Scientist: The target is a CinA C-terminal domain-containing protein from Clostridia, and the starting design is a 77-residue minibinder.

Target: MKNALVIEQLKKNSFTISVAESCTGGLLSAALTSIPGSSECFGYGAITYSNQAKHETLGVPWEILQEFGAVSYQTAFWMAKCVRKIAQSHLGVSITGIAGPAGGSERKPVGLVFMALAKEGFCVAQKYYFQGDREEIRRLTVSRALDLIIQYGVVNDENFYRT

Starting binder: MIKIEGYEIEVKKNPDGSDTIIFRFPKGIPPELLLALAMEKQKIERSKDPDSPEAIKARKKIDELYKEIEESGKEDQ

Structure prediction before any mutation:
Amino acid sequence: MKNALVIEQLKKNSFTISVAESCTGGLLSAALTSIPGSSECFGYGAITYSNQAKHETLGVPWEILQEFGAVSYQTAFWMAKCVRKIAQSHLGVSITGIAGPAGGSERKPVGLVFMALAKEGFCVAQKYYFQGDREEIRRLTVSRALDLIIQYGVVNDENFYRT
Amino acid sequence: MIKIEGYEIEVKKNPDGSDTIIFRFPKGIPPELLLALAMEKQKIERSKDPDSPEAIKARKKIDELYKEIEESGKEDQ
């Protein structure tokens, strides 16, 4: 499956990965650690479920959180950069979004999710509007975060159009 | 697509309606500076009044960001 492919590729290339999660609550880390041997490449995950945690534990600047909010390209980039630095890993991956059923607004509806991947000399971020209830949004988010790692992690950014 | 000397910023819409932003940059350049630069330039491109307080602040911020980026690039020499 996608999580097994991610771990296989990271181990093959001797790459390490760290994650910073918000709305997924640890589900991405769980998907990675469910694969035997994942400790060779995954050593750190942070669940920063509040702005205070994003700032105090990861180091996301208050001005970023205040100006753009927790659910934004800027916060996703900072979370990925920060967790990569904390873990001293090759890859840092972040997730921040609104799984619902509450917490959305007209500008930032339920289902809005940003995710980012940071590595040496390269960063990528993606914005999604997922459909479904809280459980479906969280599941889709993990699936797309694994796709992000497959497409950009240890390989060049090849055509990534599959659902 | 925004191309800045020594840096590449690609913005694209995916077929499923999601958006992707990609940064490629020299070693040592903080990617958050490139994102900030792109966002400030977008504010100016969207402005209809180049003398508005918002446009003036954006240009000043761009100057500050260029200085920070330039200093980061020199540390890699």
């Amino acid at each position: 499956m996608k999580n097994a492919l991610v771990i296989e590729q990271l181990k093959k290339n001797s790459f390490t990965i760290s994650v910073a999660e918000s709305c997924t609550g640890g589900l991405l880390s769980a998907a990675l650690t469910s694969i035997p041997g994942s400790s060779e490449c995954f050593g750190y995950g942070a669940i920063t479920y509040s702005n205070q945690a994003k700032h105090e534990t990861l180091g996301v600047p208050w001005e970023i959180l205040q100006e753009f909010g927790a659910v934004s390209y800027q916060t996703a980039f900072w979370m990925a950069k920060c967790v990569r630095k904390i873990a001293q890993s090759h890859l840092g991956v972040s997730i921040t979004g609104i799984a619902g059923p509450a917490g959305g607004s007209e500008r930032k509806p339920v289902g809005l999710v940003f995710m980012a991947l940071a590595k040496e000399g390269f960063c990528v971020a993606q914005k999604y509007y997922f459909q479904g209830d809280r459980e479906e949004i969280r599941r889709l988010t993990v699936s797309r975060a694994l796709d992000l790692i497959i497409q950009y992690g240890v390989v060049n950014d090849e055509n990534f159009y599959r659902t | 697509m925004i191309k800045i000397e020594g840096y590449e910023i690609e913005v694209k819409k995916n077929p499923d309606g999601s958006d992707t932003i990609i940064f490629r940059f020299p070693k040592g350049i903080p990617p958050e500076l490139l994102l900030a630069l792109a966002m400030e330039k977008q504010k100016i491109e969207r402005s209809k009044d180049p003398d508005s307080p918002e446009a003036i602040k954006a240009r000043k911020k761009i100057d500050e960001l260029y200085k920070e980026i330039e200093e980061s690039g020199k540390e890699d020499q």

What is the site like?

Colleague: It centres on the target strand from Phe122 to Tyr128, flanked by a helix bearing Tyr73, Phe77 and Lys81 and a loop bearing Asp157 and Phe160. All structures and binding changes here are computed, not measured. The starting binder has no reliable predicted placement.

Scientist: I'm considering ordering I22T. Does it bind better or worse than the start?

Colleague: Better, by prediction, so it becomes the current lead. The binder now settles into place, with Thr22 on its second strand against target Phe122. Threonine keeps the branching that suits strands while being smaller and more polar, which may fit better here.

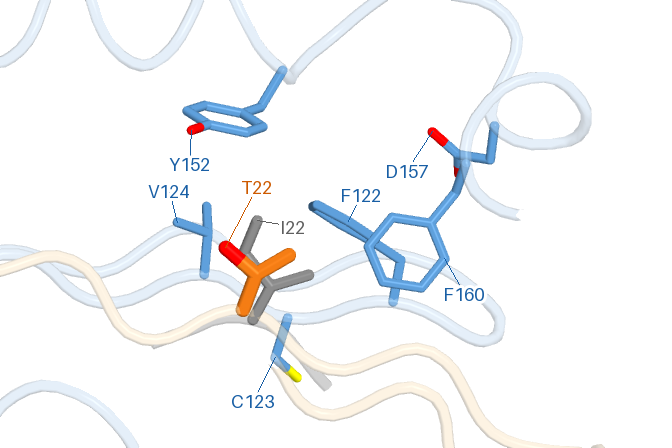
I22T near target Phe122 and Val124, with the old side chain gray, the new one orange and target residues blue. Here and below, any dashes link polar atoms that lie close in one sampled model; some don't hold up in repeat predictions, and the text doesn't count them.

Scientist: Would you expect D19T+F25Q to loosen the hold?

Colleague: Yes, the predicted hold loosens sharply. In the current lead, binder Asp19 and Phe25 make backbone hydrogen bonds to target Lys127 and Gly121, and Asp19 also forms a salt bridge with that lysine. The variant has no dependable placement; losing the charge, the ring or both could be responsible.

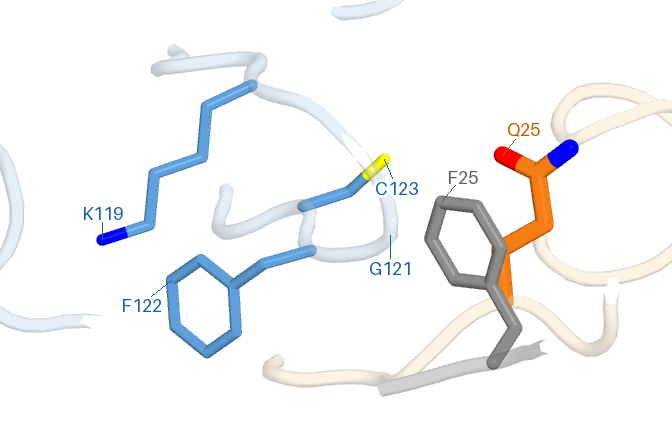
F25Q near target Gly121, Phe122 and Cys123.

Scientist: How does R24Y alter the interaction?

Colleague: The modelled interaction is diminished. Arg24, on the binder's second strand, lies against target Phe122 and Phe160, but with tyrosine the docking becomes uncertain. A rigid ring may fit there less easily than a flexible, positive side chain.

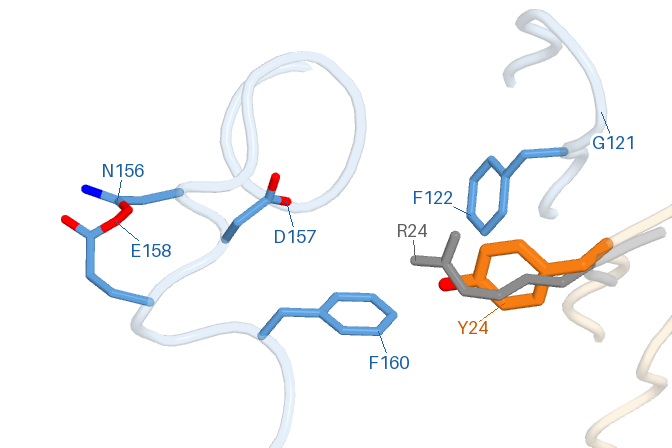
R24Y near target Phe122, Asp157 and Phe160.

Scientist: Does F25L retain, exceed or fall short of the current lead's binding?

Colleague: It is predicted to fall short. Binder Phe25 rests on target Gly121, Phe122 and Cys123, whereas leucine leaves the binder without a clear position. Being hydrophobic is apparently not enough here.

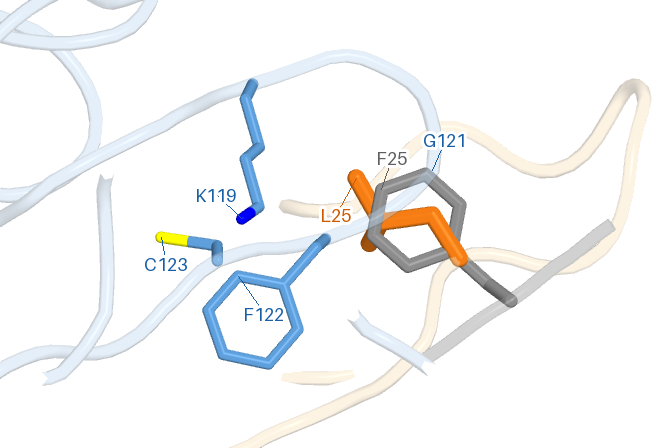
F25L near target Gly121, Phe122 and Cys123.

Scientist: Say we introduce F23I. Gain, loss or no real change?

Colleague: A predicted gain, and it carries forward. Binder residue 23 keeps its backbone hydrogen bond to target Cys123 but stops packing against it, while Glu32 on the binder's first helix gains a salt bridge to target Lys81. The smaller, strand-favoring isoleucine may let that helix sit differently.

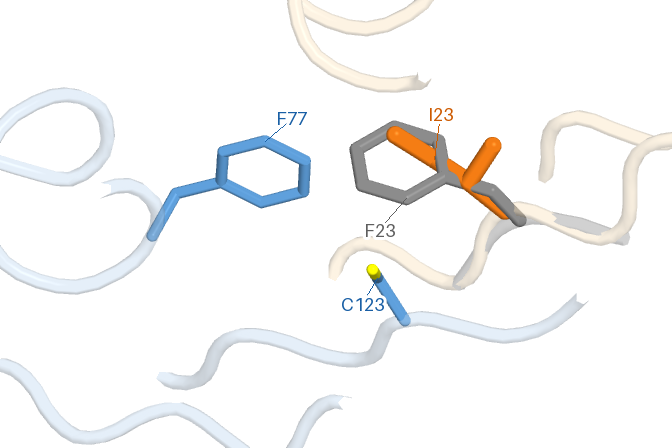
F23I near target Phe77 and Cys123.

Scientist: Would I2V+D19E+L35F bind better or worse?

Colleague: Better; computed binding improves, making this the current lead. The binder's longer Glu19 keeps the contacts with target Lys127 and adds a hydrogen bond to target Tyr73. On the first helix, binder Leu35 touches target Gln74 and Phe77, whereas Phe35 reaches target Phe77, Cys123 and Ala125. Binder loop residue 2 makes no lasting contact either way. No single replacement can take the credit.

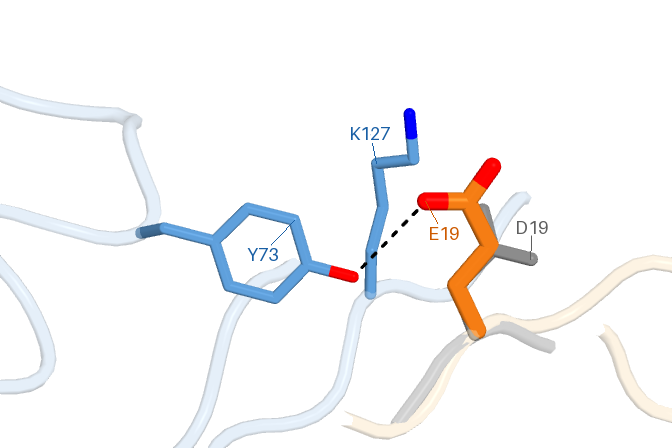
D19E near target Tyr73 and Lys127.

Scientist: Would E32M+F35L weaken the grip?

Colleague: Yes, it is expected to loosen. Binder Met32 still touches target Phe77 and Trp78 but, being uncharged, loses the bridge to target Lys81. Binder Leu35 gives up target Cys123 and Ala125. New packing elsewhere, including binder Ile23 on target Phe77, seemingly cannot compensate.

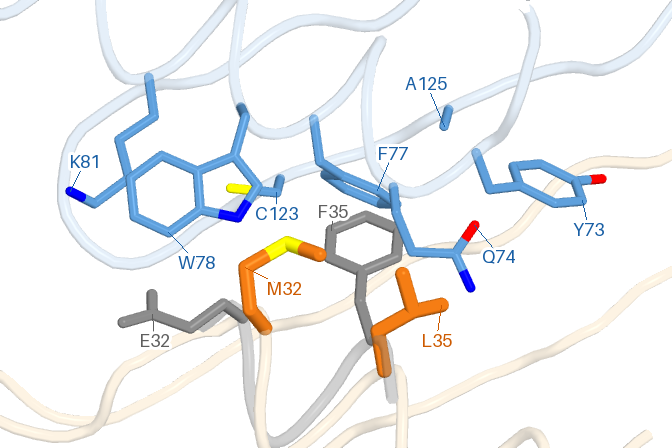
E32M+F35L near target Phe77, Trp78, Lys81 and Ala125.

Scientist: What does R24I do to the interaction?

Colleague: It greatly diminishes it in the prediction. In the current lead, binder Arg24 touches target Phe122, Phe160 and Tyr161 and forms a salt bridge with target Asp157. Isoleucine lacks both the reach and the charge, which may be why no convincing complex emerges.

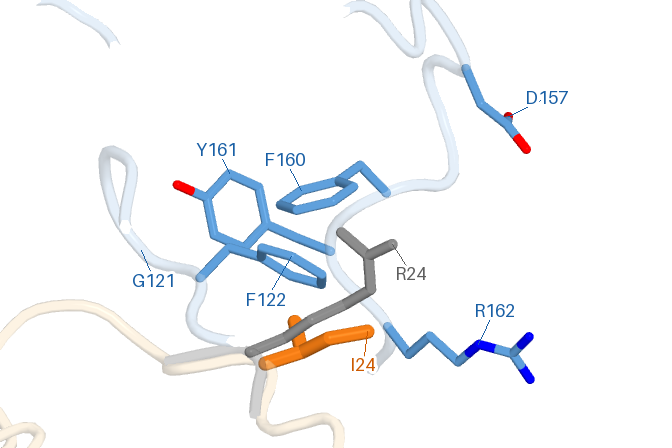
R24I near target Phe122, Asp157, Phe160 and Tyr161.

Scientist: How does E8Q+I23L measure up to the current lead?

Colleague: It roughly retains the predicted binding and is not adopted. On the binder's first strand, Gln8 loses the contact Glu8 makes with target Tyr161. Binder Leu23 keeps the backbone bond and adds packing on target Cys123. The effects may cancel, or both may be small.

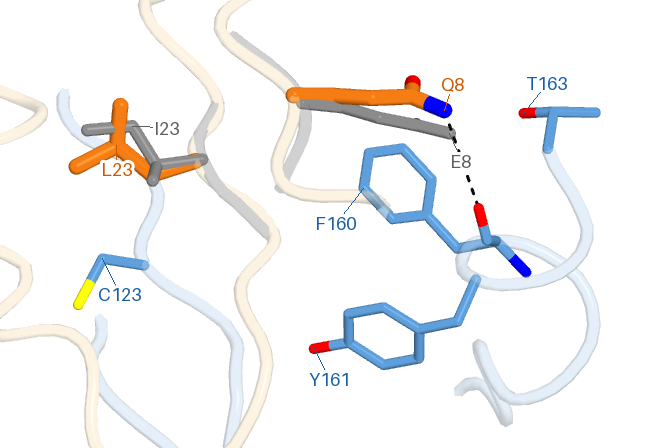
E8Q+I23L near target Cys123 and Tyr161.

Scientist: Suppose we make F25W. Gain, loss or neither?

Colleague: A large predicted loss. Yet binder Trp25 keeps phenylalanine's backbone bond to target Gly121 and its packing on target Gly121, Phe122 and Cys123. The contacts don't explain the drop.

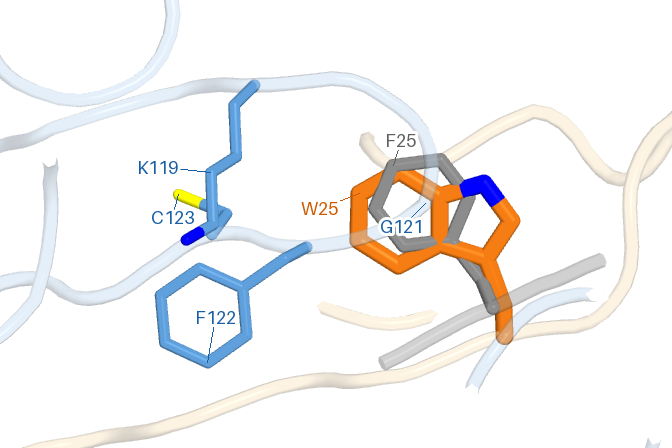
F25W near target Gly121, Phe122 and Cys123.

Scientist: Is D16L+I23M a better or worse binder?

Colleague: Worse; modelled binding drops. Leucine cannot keep the salt bridge from Asp16, in a binder loop, to target Arg144. Binder Met23 adds packing on target Cys123, and binder Phe35 picks up target Gln74. The lost charge pair is a plausible cause, though neither replacement is seen alone.

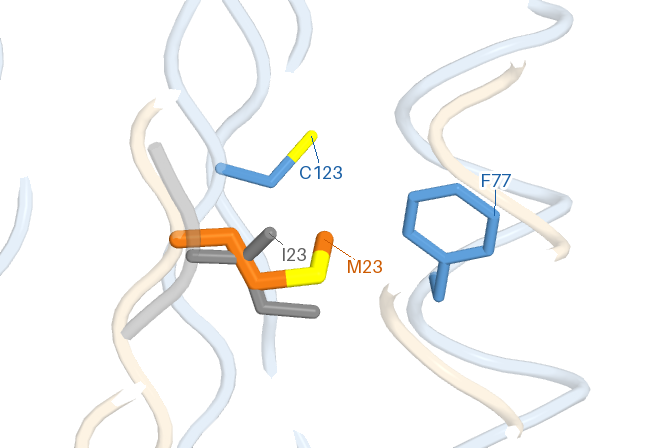
I23M near target Phe77 and Cys123.

Scientist: Would you expect P26A+M39V to loosen the hold?

Colleague: No, it is predicted to tighten it, and both carry forward. Binder loop residue 26 has no stable contact before or after. On the first helix, Met39 lies against target Tyr73, while the shorter Val39 only grazes it, perhaps making room for binder Gln42, which now packs against that tyrosine and hydrogen-bonds to it. Meanwhile, binder Glu19 loses its bond to target Tyr73 and its salt bridge to target Lys127.

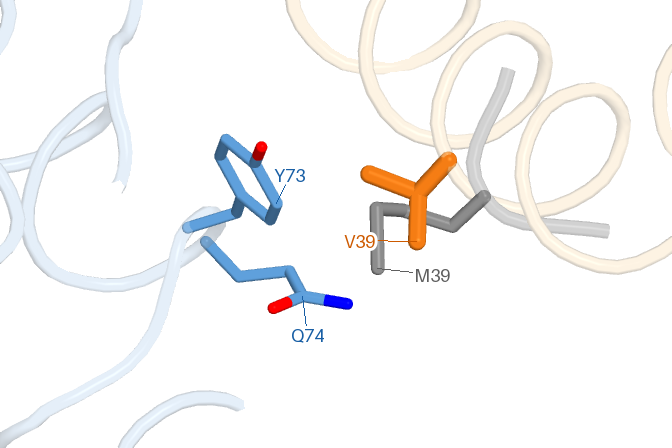
M39V near target Tyr73 and Gln74.

Scientist: How does F25L+P31D+F35M change the interaction?

Colleague: The computed interaction is much diminished. Binder Leu25 loses target Phe122. On the first helix, Asp31 trades proline's contact with target Phe77 for a salt bridge to target Lys81, and Met35 exchanges target Tyr73 and Ala125 for Gln74 and Trp78. Removing two aromatic rings may cost more than the charge pair returns.

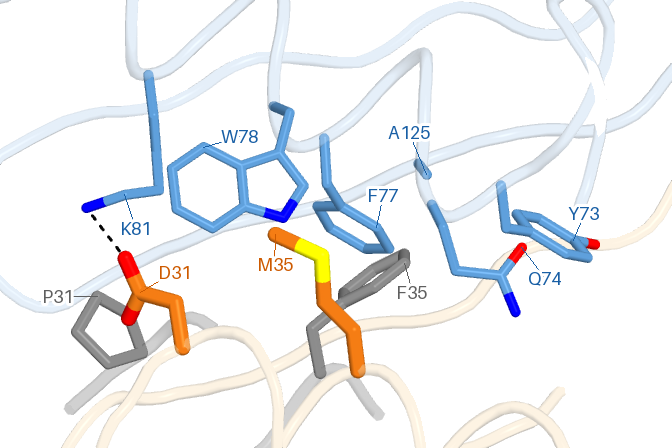
P31D+F35M near target Tyr73, Phe77, Lys81 and Ala125.

Scientist: Does T20N+R24V match, exceed or fall short of the current lead?

Colleague: It falls far short in predicted binding. In the current lead, Thr20 on the second strand hydrogen-bonds to target Gln126, and binder Arg24 pairs with target Asp157; the variant cannot be placed reliably. That echoes the other Arg24 replacements, although Asn20 may contribute.

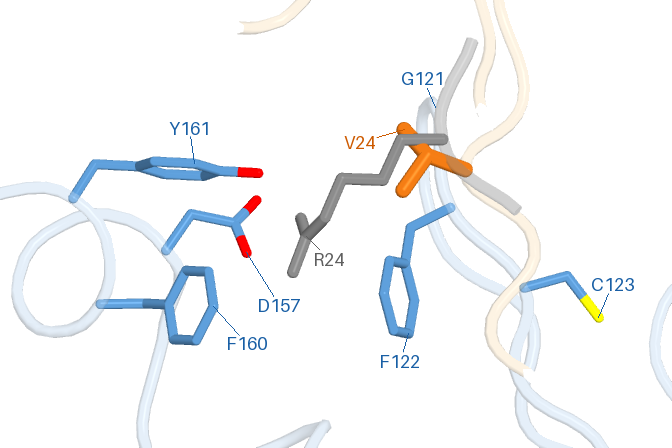
R24V, laid onto the earlier design's pose, near target Phe122, Asp157 and Tyr161.

Scientist: Say we put in K13V+F25W. Gain, loss or no real change?

Colleague: A predicted gain, so this becomes the current lead. Binder Trp25 adds target Cys123 to the contacts Phe25 makes in this background. Binder Glu19 and Val39 engage target Tyr73 as Gln42 lets go. Residue 13, on the binder's first strand, has no lasting contact either way. Since F25W alone fares badly in the earlier background, the difference could come from K13V, P26A+M39V or both.

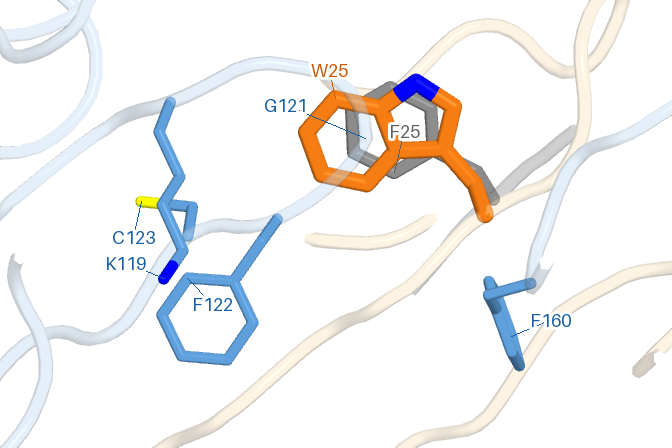
F25W near target Gly121, Phe122, Cys123 and Phe160.

Scientist: If I order K60A, should it bind better or worse?

Colleague: Neither; predicted binding is about the same, and the current lead stays. On the binder's second helix, neither Lys60 nor Ala60 keeps contact with the target.

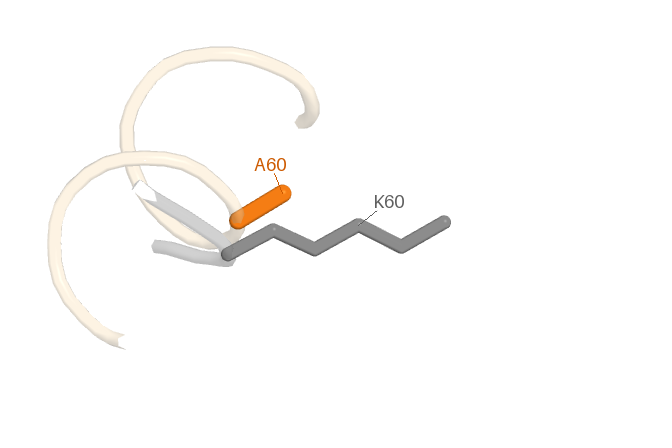
K60A, with no target residue close enough to draw.

Scientist: Would I56K+E68L+E75A loosen the hold?

Colleague: No, the modelled hold is essentially unchanged, and they are not kept. All three sit on the binder's second helix without sustained target contact before or after, which probably explains why altering their charges matters so little.

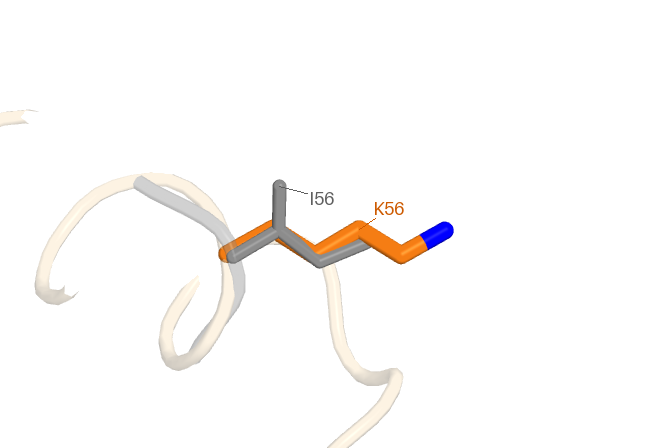
I56K, with no target residue close enough to draw.

Scientist: Which design comes out best overall?

Colleague: The one carrying I2V+K13V+D19E+I22T+F23I+F25W+P26A+L35F+M39V. Its predicted binding is far better than the start's, and its interface is modelled with confidence.

Final binder: MVKIEGYEIEVKVNPDGSETITIRWAKGIPPELLFALAVEKQKIERSKDPDSPEAIKARKKIDELYKEIEESGKEDQ

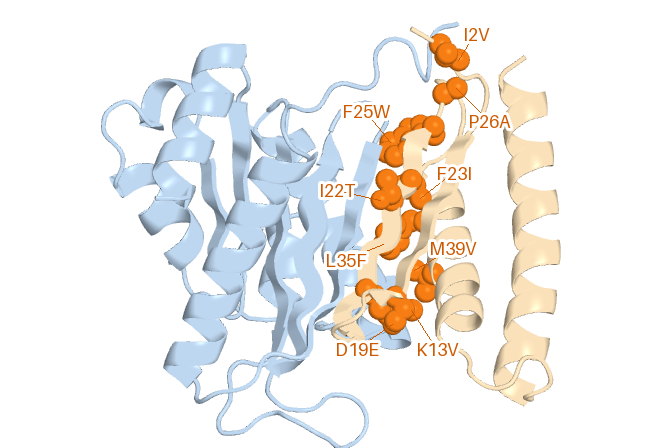
The final complex, with the target pale blue, the binder pale orange and side chains that differ from the start as orange spheres.

Scientist: So what does this target want from a binder?

Colleague: The predictions favor a strand that pairs with the target's own, with the backbones of binder residues 19, 21, 23 and 25 bonded to target Lys127, Ala125, Cys123 and Gly121. Along it, they favor threonine over isoleucine at 22, isoleucine over phenylalanine at 23, and arginine at 24 to meet target Asp157 and the nearby rings. Position 25 appears to want an aromatic ring, though tryptophan depends on the surrounding sequence. Binder Glu19 and Thr20 supply hydrogen bonds to target Tyr73 and Gln126.

On the binder's first helix, the favored design covers target Tyr73, Phe77 and Trp78 with acidic Glu32, aromatic Phe35 and small, hydrophobic Val39, although that evidence comes from combined replacements. The predictions argue against replacing binder Arg24 or removing the ring at 25 and, less certainly, against losing the ring at 35 or the acids at 16, 19 and 32. The second-helix replacements offer no predicted benefit.